The target is a cytoplasmic protein from Bacillota: MEKDTLTLLPNGSVIRLKEGTKKLVIYGRKQMLMTEPPRQFDYIGCLYPEGYINPDYTYVFNHEDIEEIIFRGYVDEEEEAFAGNLNE

The starting binder is a nanobody, numbered sequentially along its chain: QVQLQESGGGLVQAGGSLRLSCAASGRVSYNIAMGWYRQAPGKERELVATILILGYKEYADSVRGRFTIARDNAKNTVYLQMNSLNPEDTAVYYCNARELDLNEVTRIHYWGQGTQVTVSS

Backbone model:
């Protein structure tokens, strides 16, 4: 299971994390924090329903941090191709 | 629930360098921004440098090009390298950390006790 490629939620998905009650909208996948050393996260989200405000109102997290998937975002062939490239 | 411990302050001659460190302990997540503020006597506390969760760095205009902020996640520590110091940099320097509370949707700030930096001419 953990060795398999994870199919990440599409952008636009609305979720809630185990650590909070505020809903987030996923707007990026495979995000790299430019720390030393750099750290990669499955997702970055902004606040639901507010949307993106500024970098202080964003949150990075991994798939295992999600408590509830409220809405899965739009998927078409473009998203499938893009998501396939994230796993490469 | 984040505790901050500053170190590295002191007395230095103009033109000199100093490196401040701030170690964070407690519940330190990657979703925490960290930085440095300073307060000179009779002045308001002002931003010096901050590093956001995505690694974007911001500097006050007065220190840009002279100060560098860096974060070491393995040690939960943020550093401020201060070069080309001048007497106007004399102040108490405070470590700051802030995080987004996903229940009340507010920013929670944590502050260290401050470390004195004195730059003599």
């Amino acid at each position: 299971m953990e060795k398999d490629t994870l199919t990440l939620l599409p952008n636009g998905s609305v979720i809630r994390l185990k650590e909070g009650t505020k809903k987030l909208v996923i707007y990026g996948r495979k995000q790299m924090l430019m720390t030393e050393p750099p750290r990669q996260f499955d997702y970055i989200g902004c606040l639901y329903p507010e949307g993106y405000i500024n970098p202080d109102y964003t949150y990075v997290f991994n798939h295992e941090d999600i408590e509830e998937i409220i809405f899965r975002g739009y998927v078409d062939e473009e998203e499938e191709a893009f998501a396939g490239n994230l796993n490469e | 629930q984040v505790q901050l411990q500053e170190s590295g302050g002191g007395l230095v001659q103009a033109g000199g360098s100093l490196r401040l460190s701030c170690a964070a302990s407690g519940r330190v997540s990657y979703n925490i921004a960290m930085g440095w503020y300073r307060q000179a006597p009779g002045k308001e506390r002002e931003l010096v440098a901050t590093i956001l969760i995505l690694g974007y760095k911001e500097y006050a205009d007065s220190v840009r090009g002279r100060f560098t902020i860096a974060r070491d996640n393995a040690k939960n520590t943020v550093y401020l390298q201060m070069n080309s110091l001048n007497p106007e940099d004399t102040a108490v320097y405070y470590c700051n950390a802030r995080e987004l509370d996903l229940n009340e949707v507010t920013r929670i700030h944590y502050w260290g006790q401050g470390t004195q930096v004195t730059v003599s001419s």

Every structure and every effect on binding described here is a computer prediction, not a measurement.

## Mutant 1

Are Tyr30Ala in CDR1 and Leu52Ser in CDR2 expected to increase the binder's affinity? Yes, an increase is expected. Tyr30 lies against the target's Leu33, Arg39 and Phe41 and hydrogen-bonds to Arg39, whereas alanine touches only Phe41. Ser52, like the leucine, meets the target's Pro55. These contacts do not explain the gain. This mutant becomes the reference, the best design so far, on which further mutations are made.

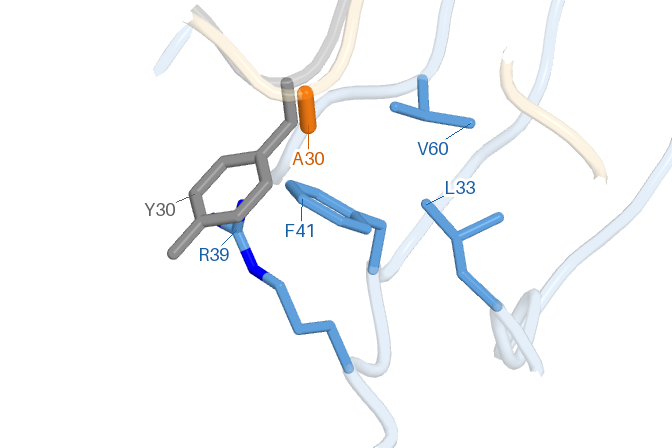
Tyr30Ala near Leu33, Arg39 and Phe41, with the old side chain gray, the new one orange and target residues blue. Only one of the repeated predictions is pictured each time, with dashes for its possible hydrogen bonds; the description keeps to bonds found in a majority of the models.

## Mutant 2

What are Leu102Ile and Asn103His, both in CDR3, likely to do to binding? Likely diminish it. Residue 102 keeps the target's Tyr59, but trades Leu24 for Leu17 and loses its backbone hydrogen bonds to Thr21 and Lys22. Asn103 bonds to the backbone of the target's Thr21, while histidine bonds to that of Glu19, suggesting that the loop sits differently. The reference stands.

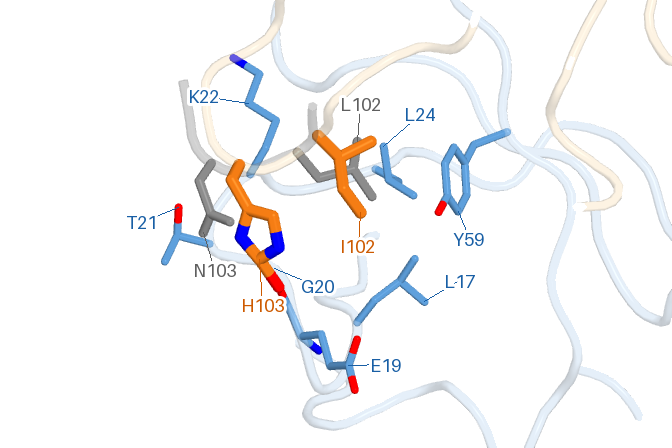
Leu102Ile and Asn103His near the target's Glu19, Thr21, Leu24 and Tyr59.

## Mutant 3

What's the binding verdict on Asn31Ile in CDR1 with Leu54Ile in CDR2? Unfavorable: much weaker predicted binding, with no reliable placement of the binder. In the reference, Asn31 rests on the target's Tyr59 and hydrogen-bonds to the Val60 backbone, while Leu54 touches Ile44. An isoleucine side chain cannot make that bond, though either mutation could contribute. Both are dropped.

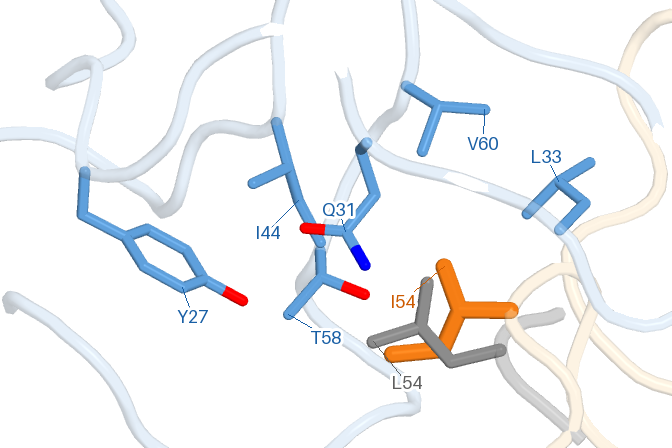
Leu54Ile near the target's Leu33, Ile44 and Thr58.

## Mutant 4

Is Asn31Tyr alone expected to raise affinity? No; a large decrease is expected, and the complex has no dependable structure. This time position 31 alone is responsible. Tyrosine can donate a hydrogen bond, but its hydroxyl sits beyond a bulky ring, probably misplaced for the target's Val60 backbone. Asn31 stays.

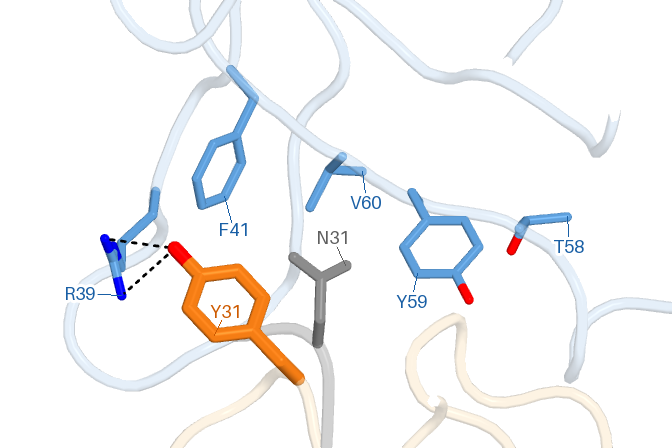
Asn31Tyr near the target's Thr58, Tyr59 and Val60.

## Mutant 5

What's Ser52Tyr likely to do to binding? Likely enhance it. Serine touches only the target's Pro55, whereas tyrosine covers both Pro55 and Asp56. Aromatic rings sit well against proline, and the broader contact plausibly outweighs the loss of one between the binder's Tyr56 and that same proline. Tyr52 joins the reference.

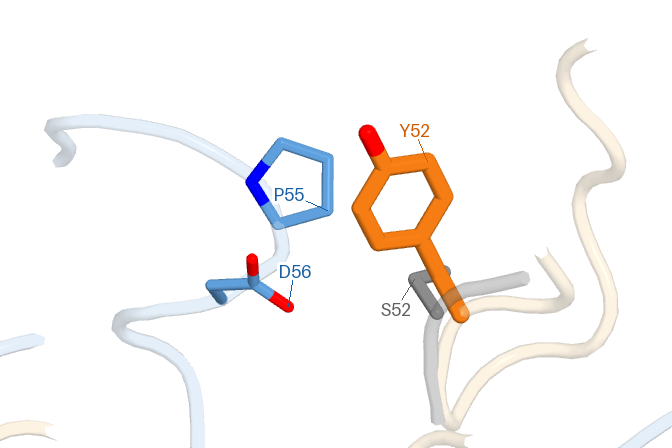
Ser52Tyr beside the target's Pro55 and Asp56.

## Mutant 6

How does binding fare with Asn31Asp and, in CDR2, Ile53Asn? Badly: it is predicted to be far weaker, and the binder's position becomes uncertain. Aspartate has asparagine's shape but no amide hydrogen to offer the target's Val60 backbone. Ile53 only grazes the target's Leu33, Thr58, Tyr59 and Val60, although a polar replacement may suit those largely hydrophobic neighbors poorly. Neither mutation is kept.

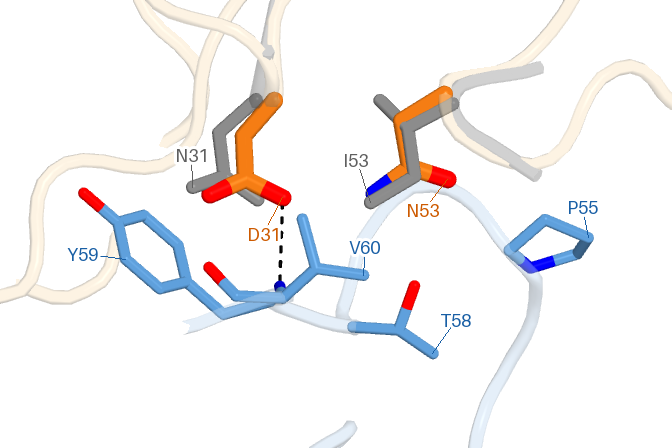
Asn31Asp and Ile53Asn near the target's Thr58, Tyr59 and Val60.

## Mutant 7

Should we expect higher affinity from Arg98Lys and Leu100Ser in CDR3? No; a steep drop is expected, with no convincing bound arrangement. In the reference, Arg98 forms a salt bridge with the target's Asp56, and Leu100 leans on Tyr57. Lysine keeps the charge without arginine's forked tip, and serine offers the ring little hydrophobic surface. Either could matter, and the reference is unchanged.

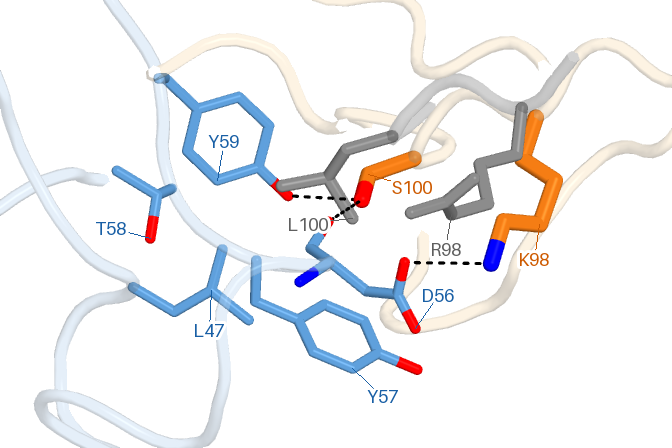
Arg98Lys and Leu100Ser near the target's Asp56 and Tyr57.

## Mutant 8

What will Ala33Asp in CDR1 and Leu54Gln probably do to binding? Probably reduce it. Ala33 just brushes the target's Asp56, so aspartate puts two negative charges close together, and Arg98 also loses its snug fit against Asp56. Gln54 keeps the target's Ile44 and adds a hydrogen bond to Thr58, but gives up Leu33. Repulsion is a plausible cause, though it is not tested separately. Both are discarded.

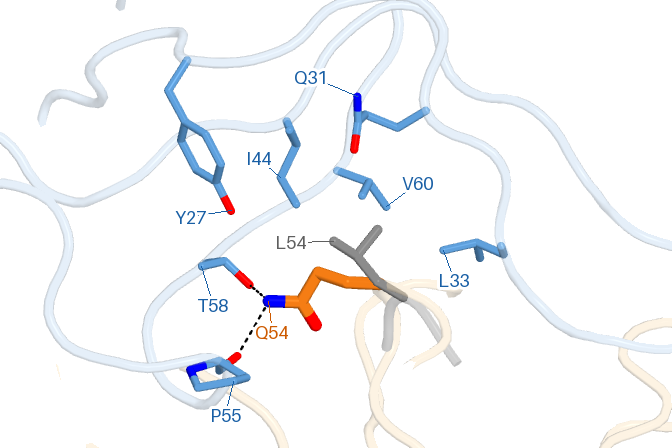
Leu54Gln near the target's Leu33, Ile44 and Thr58.

## Mutant 9

What's the verdict on Ala30Ser with Tyr52Leu? Unfavorable: weaker predicted binding. Ser30 keeps the target's Phe41 and adds a hydrogen bond to Arg39. Leu52, however, reaches only Pro55, and both it and Arg98 lose packing against the target's Asp56. That fits the earlier advantage of tyrosine, without proving the serine harmless. Ala30 and Tyr52 remain.

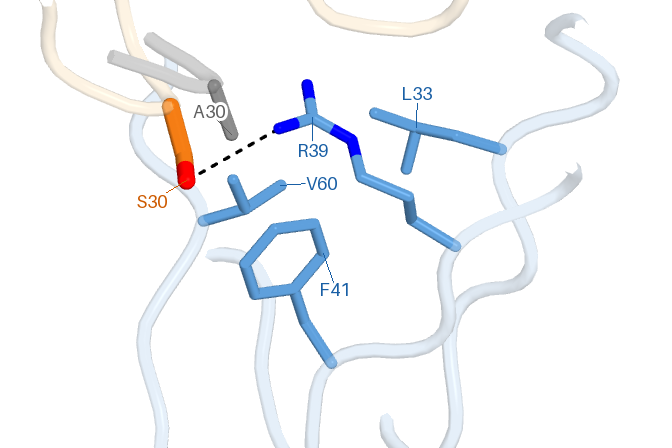
Ala30Ser near the target's Arg39 and Phe41.

## Mutant 10

Is Asn31Ser expected to increase affinity? No; a large decrease is expected, and no trustworthy complex emerges. Serine is small and polar, so excess bulk cannot be the whole story here. It is probably too short to reproduce asparagine's contact with the target's Tyr59 and bond to Val60. The reference keeps Asn31.

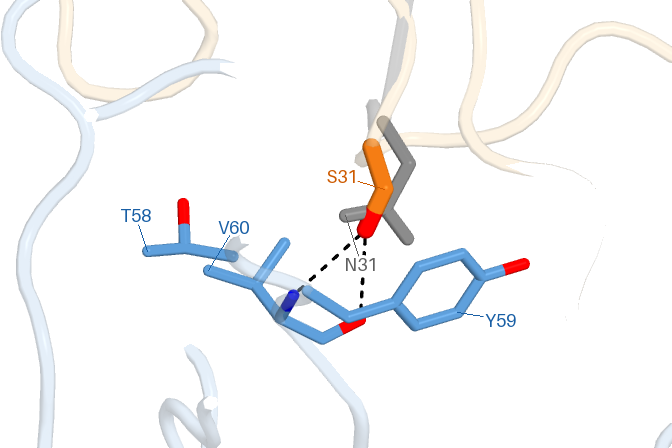
Asn31Ser beside the target's Tyr59 and Val60.

## Mutant 11

What are Tyr52Asp and, in CDR3, Arg107Trp likely to do to binding? Likely weaken it. Asp52 replaces the ring covering the target's Pro55 and Asp56 with a negative charge near Asp56. Trp107 still lies against the target's Asp56 and Tyr57, but exchanges arginine's salt bridge to the first for a hydrogen bond to the second. As with Ala33Asp, like charges may be the trouble. Neither is carried forward.

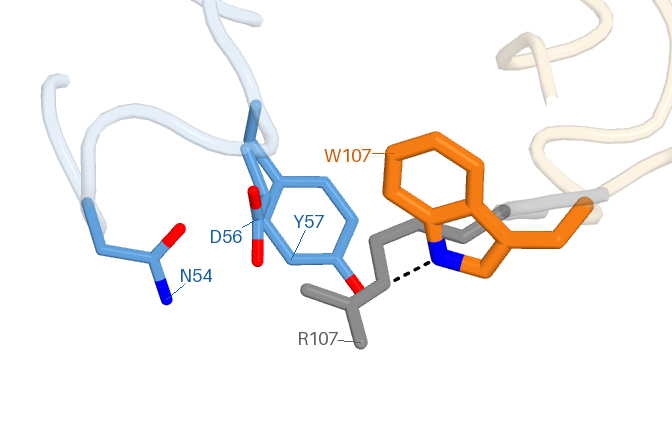
Arg107Trp near the target's Asp56 and Tyr57.

## Mutant 12

Where do Asn31Ile and Asn103Gln leave binding? Far weaker, by prediction, with the binder's placement unresolved. Isoleucine again removes the amide that bonds to the target's Val60. Glutamine lengthens the side chain that bonds to the target's Thr21 backbone, but because changing Asn31 can alone cause such a loss, we learn little about position 103. Both asparagines stay.

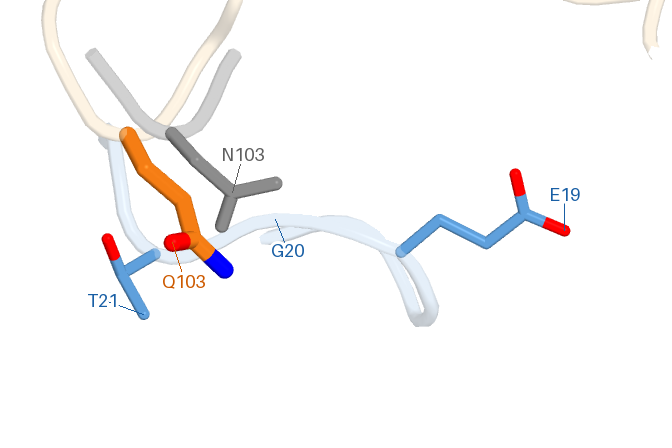
Asn103Gln near the target's Glu19, Gly20 and Thr21.

## Mutant 13

Do we expect Asn31Trp and Leu100Met to improve affinity? No; we expect a sharp decline, again without a reliable structure. Tryptophan seems too large to take asparagine's place by the target's Tyr59 and Val60. Methionine preserves the hydrophobic character that Leu100 presents to the target's Tyr57, but its own effect is hidden. The reference holds.

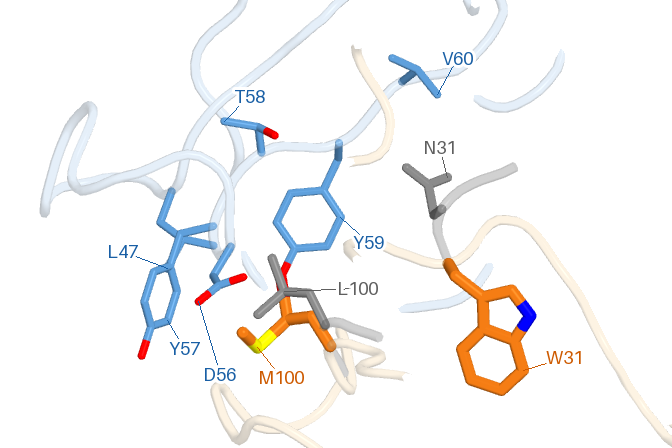
Asn31Trp and Leu100Met near the target's Tyr57, Tyr59 and Val60.

## Mutant 14

What's the likely effect of Gly55Ala in CDR2 with Arg98Asn? Diminished binding. Position 55 makes no lasting contact with the target either way. Asn98, shorter and uncharged, loses arginine's salt bridge to the target's Asp56 and makes no stable contact in its place. That is the more obvious cause, although replacing glycine could also strain the loop. Both are set aside.

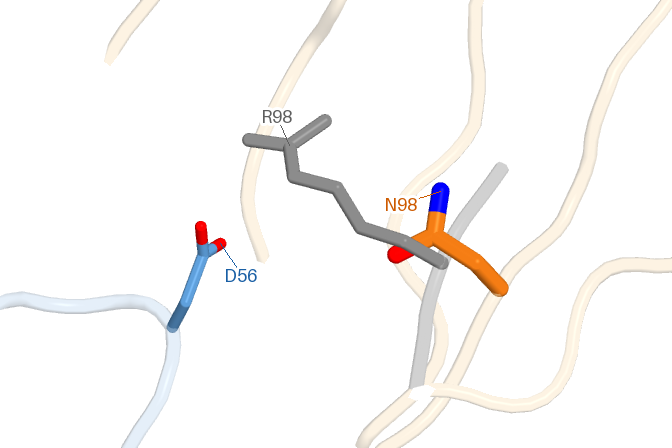
Arg98Asn near the target's Asp56.

## Mutant 15

What's the binding verdict on Leu102Val and Val105Lys in CDR3? Favorable: stronger predicted binding. Val102 retains the target's Leu24 and Tyr59 but loses the backbone bonds to Thr21 and Lys22, so those are evidently dispensable here. Lys105 keeps valine's contacts with the target's Lys22 and Leu47, while its amine adds a salt bridge to Glu50 and a hydrogen bond to the Tyr48 backbone.

The binder's framework residues Asn73 and Ala74 also gain contacts, with the target's Met34 and Glu36 respectively. Lysine looks like the main contributor, but the mutations come as a pair, and both enter the reference.

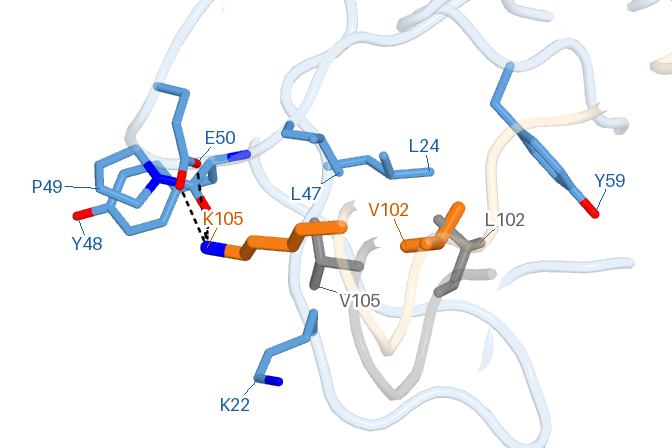
Leu102Val and Val105Lys near the target's Leu24, Tyr48, Glu50 and Tyr59.

## Mutant 16

Are Ala33Asn and Arg107Leu expected to increase affinity? Yes, an increase is expected. Where alanine scarcely reaches the target's Asp56, Asn33 hydrogen-bonds to it, offering a neutral donor in place of the like charge tried earlier. Leu107 gives up the salt bridge to Asp56 yet still rests on that residue and Tyr57. With Arg98 already paired to Asp56, a second arginine may be unnecessary. This mutant becomes the reference.

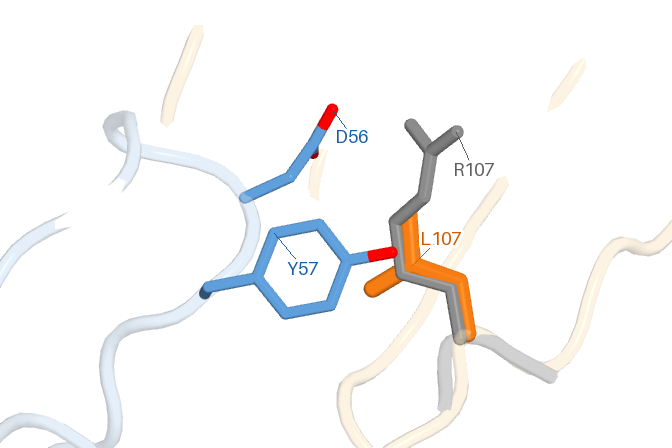
Arg107Leu beside the target's Asp56 and Tyr57.

## Mutant 17

What are Leu54Glu and Asn103Leu likely to do to binding? Likely diminish it greatly. Glu54 keeps the target's Ile44 and trades contact with Gln31 for a hydrogen bond to Tyr27, but brings a charge to a hydrophobic spot. Leu103 merely touches the target's Thr21, losing asparagine's hydrogen bonds to Thr21 and Lys22 and its contact with Gly20. Both changes plausibly hurt, and neither is kept.

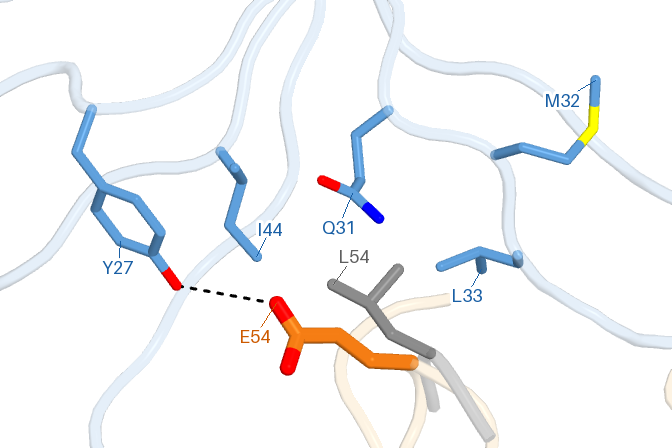
Leu54Glu near the target's Tyr27, Gln31 and Ile44.

## Mutant 18

And the verdict on Ile53Thr with Arg98Gln? Unfavorable: much weaker predicted binding. Thr53 still touches the target's Val60, though with less hydrophobic surface. Gln98 reduces the salt bridge with the target's Asp56 to a hydrogen bond, and the binder's Asn33 loses its own bond to that residue. The loss may therefore center on Asp56, though threonine could share in it. The reference stands.

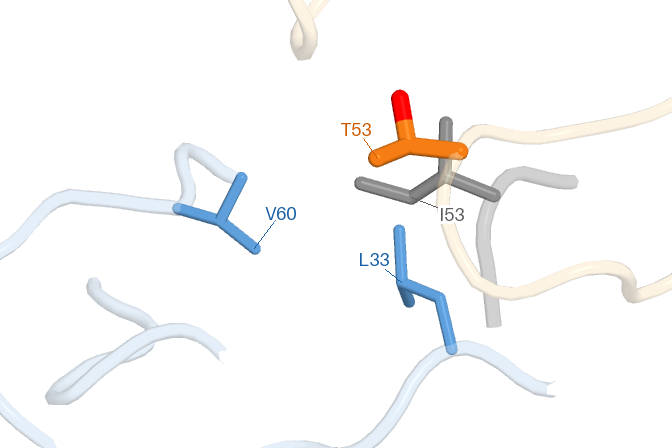
Ile53Thr near the target's Leu33 and Val60.

## What the predictions favor

The best design overall is mutant 16, which carries Tyr30Ala, Ala33Asn, Leu52Tyr, Leu102Val, Val105Lys and Arg107Leu. Its interface is modelled with confidence, and its predicted binding is far better than the starting binder's.

Its sequence is: QVQLQESGGGLVQAGGSLRLSCAASGRVSANINMGWYRQAPGKERELVATIYILGYKEYADSVRGRFTIARDNAKNTVYLQMNSLNPEDTAVYYCNARELDVNEKTLIHYWGQGTQVTVSS

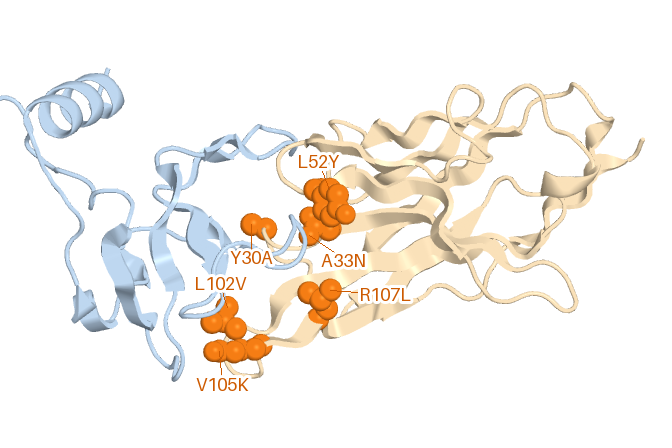
The whole final complex, with the target pale blue, the binder pale orange and side chains that differ from the start as orange spheres.

So what does this target want? The predictions favor a binder that engages its stretch from Pro55 to Val60. The clearest requirement is the binder's Asn31, whose amide bonds to the Val60 backbone. Every mutant replacing it fares far worse, including two with no other change. Around the target's Asp56, the favored partners are Arg98 for a salt bridge, Asn33 for a hydrogen bond and Tyr52, whose ring also covers Pro55.

Elsewhere, the binder's Asn103 supplies hydrogen bonds to the target's Thr21, and Lys105 supplies a long, positive side chain for Glu50. Aliphatic side chains at binder positions 53, 54, 100, 102 and 107 meet the target's Val60, Ile44, Tyr57 and Tyr59, while alanine suffices at 30. Apart from Asn31 and Tyr52, these preferences rest on paired mutations and are less certain.

The predictions argue against replacing Asn31, Arg98 or Asn103, placing acidic residues near the target's Asp56, and making binder positions 53 and 54 polar, even when that adds a hydrogen bond.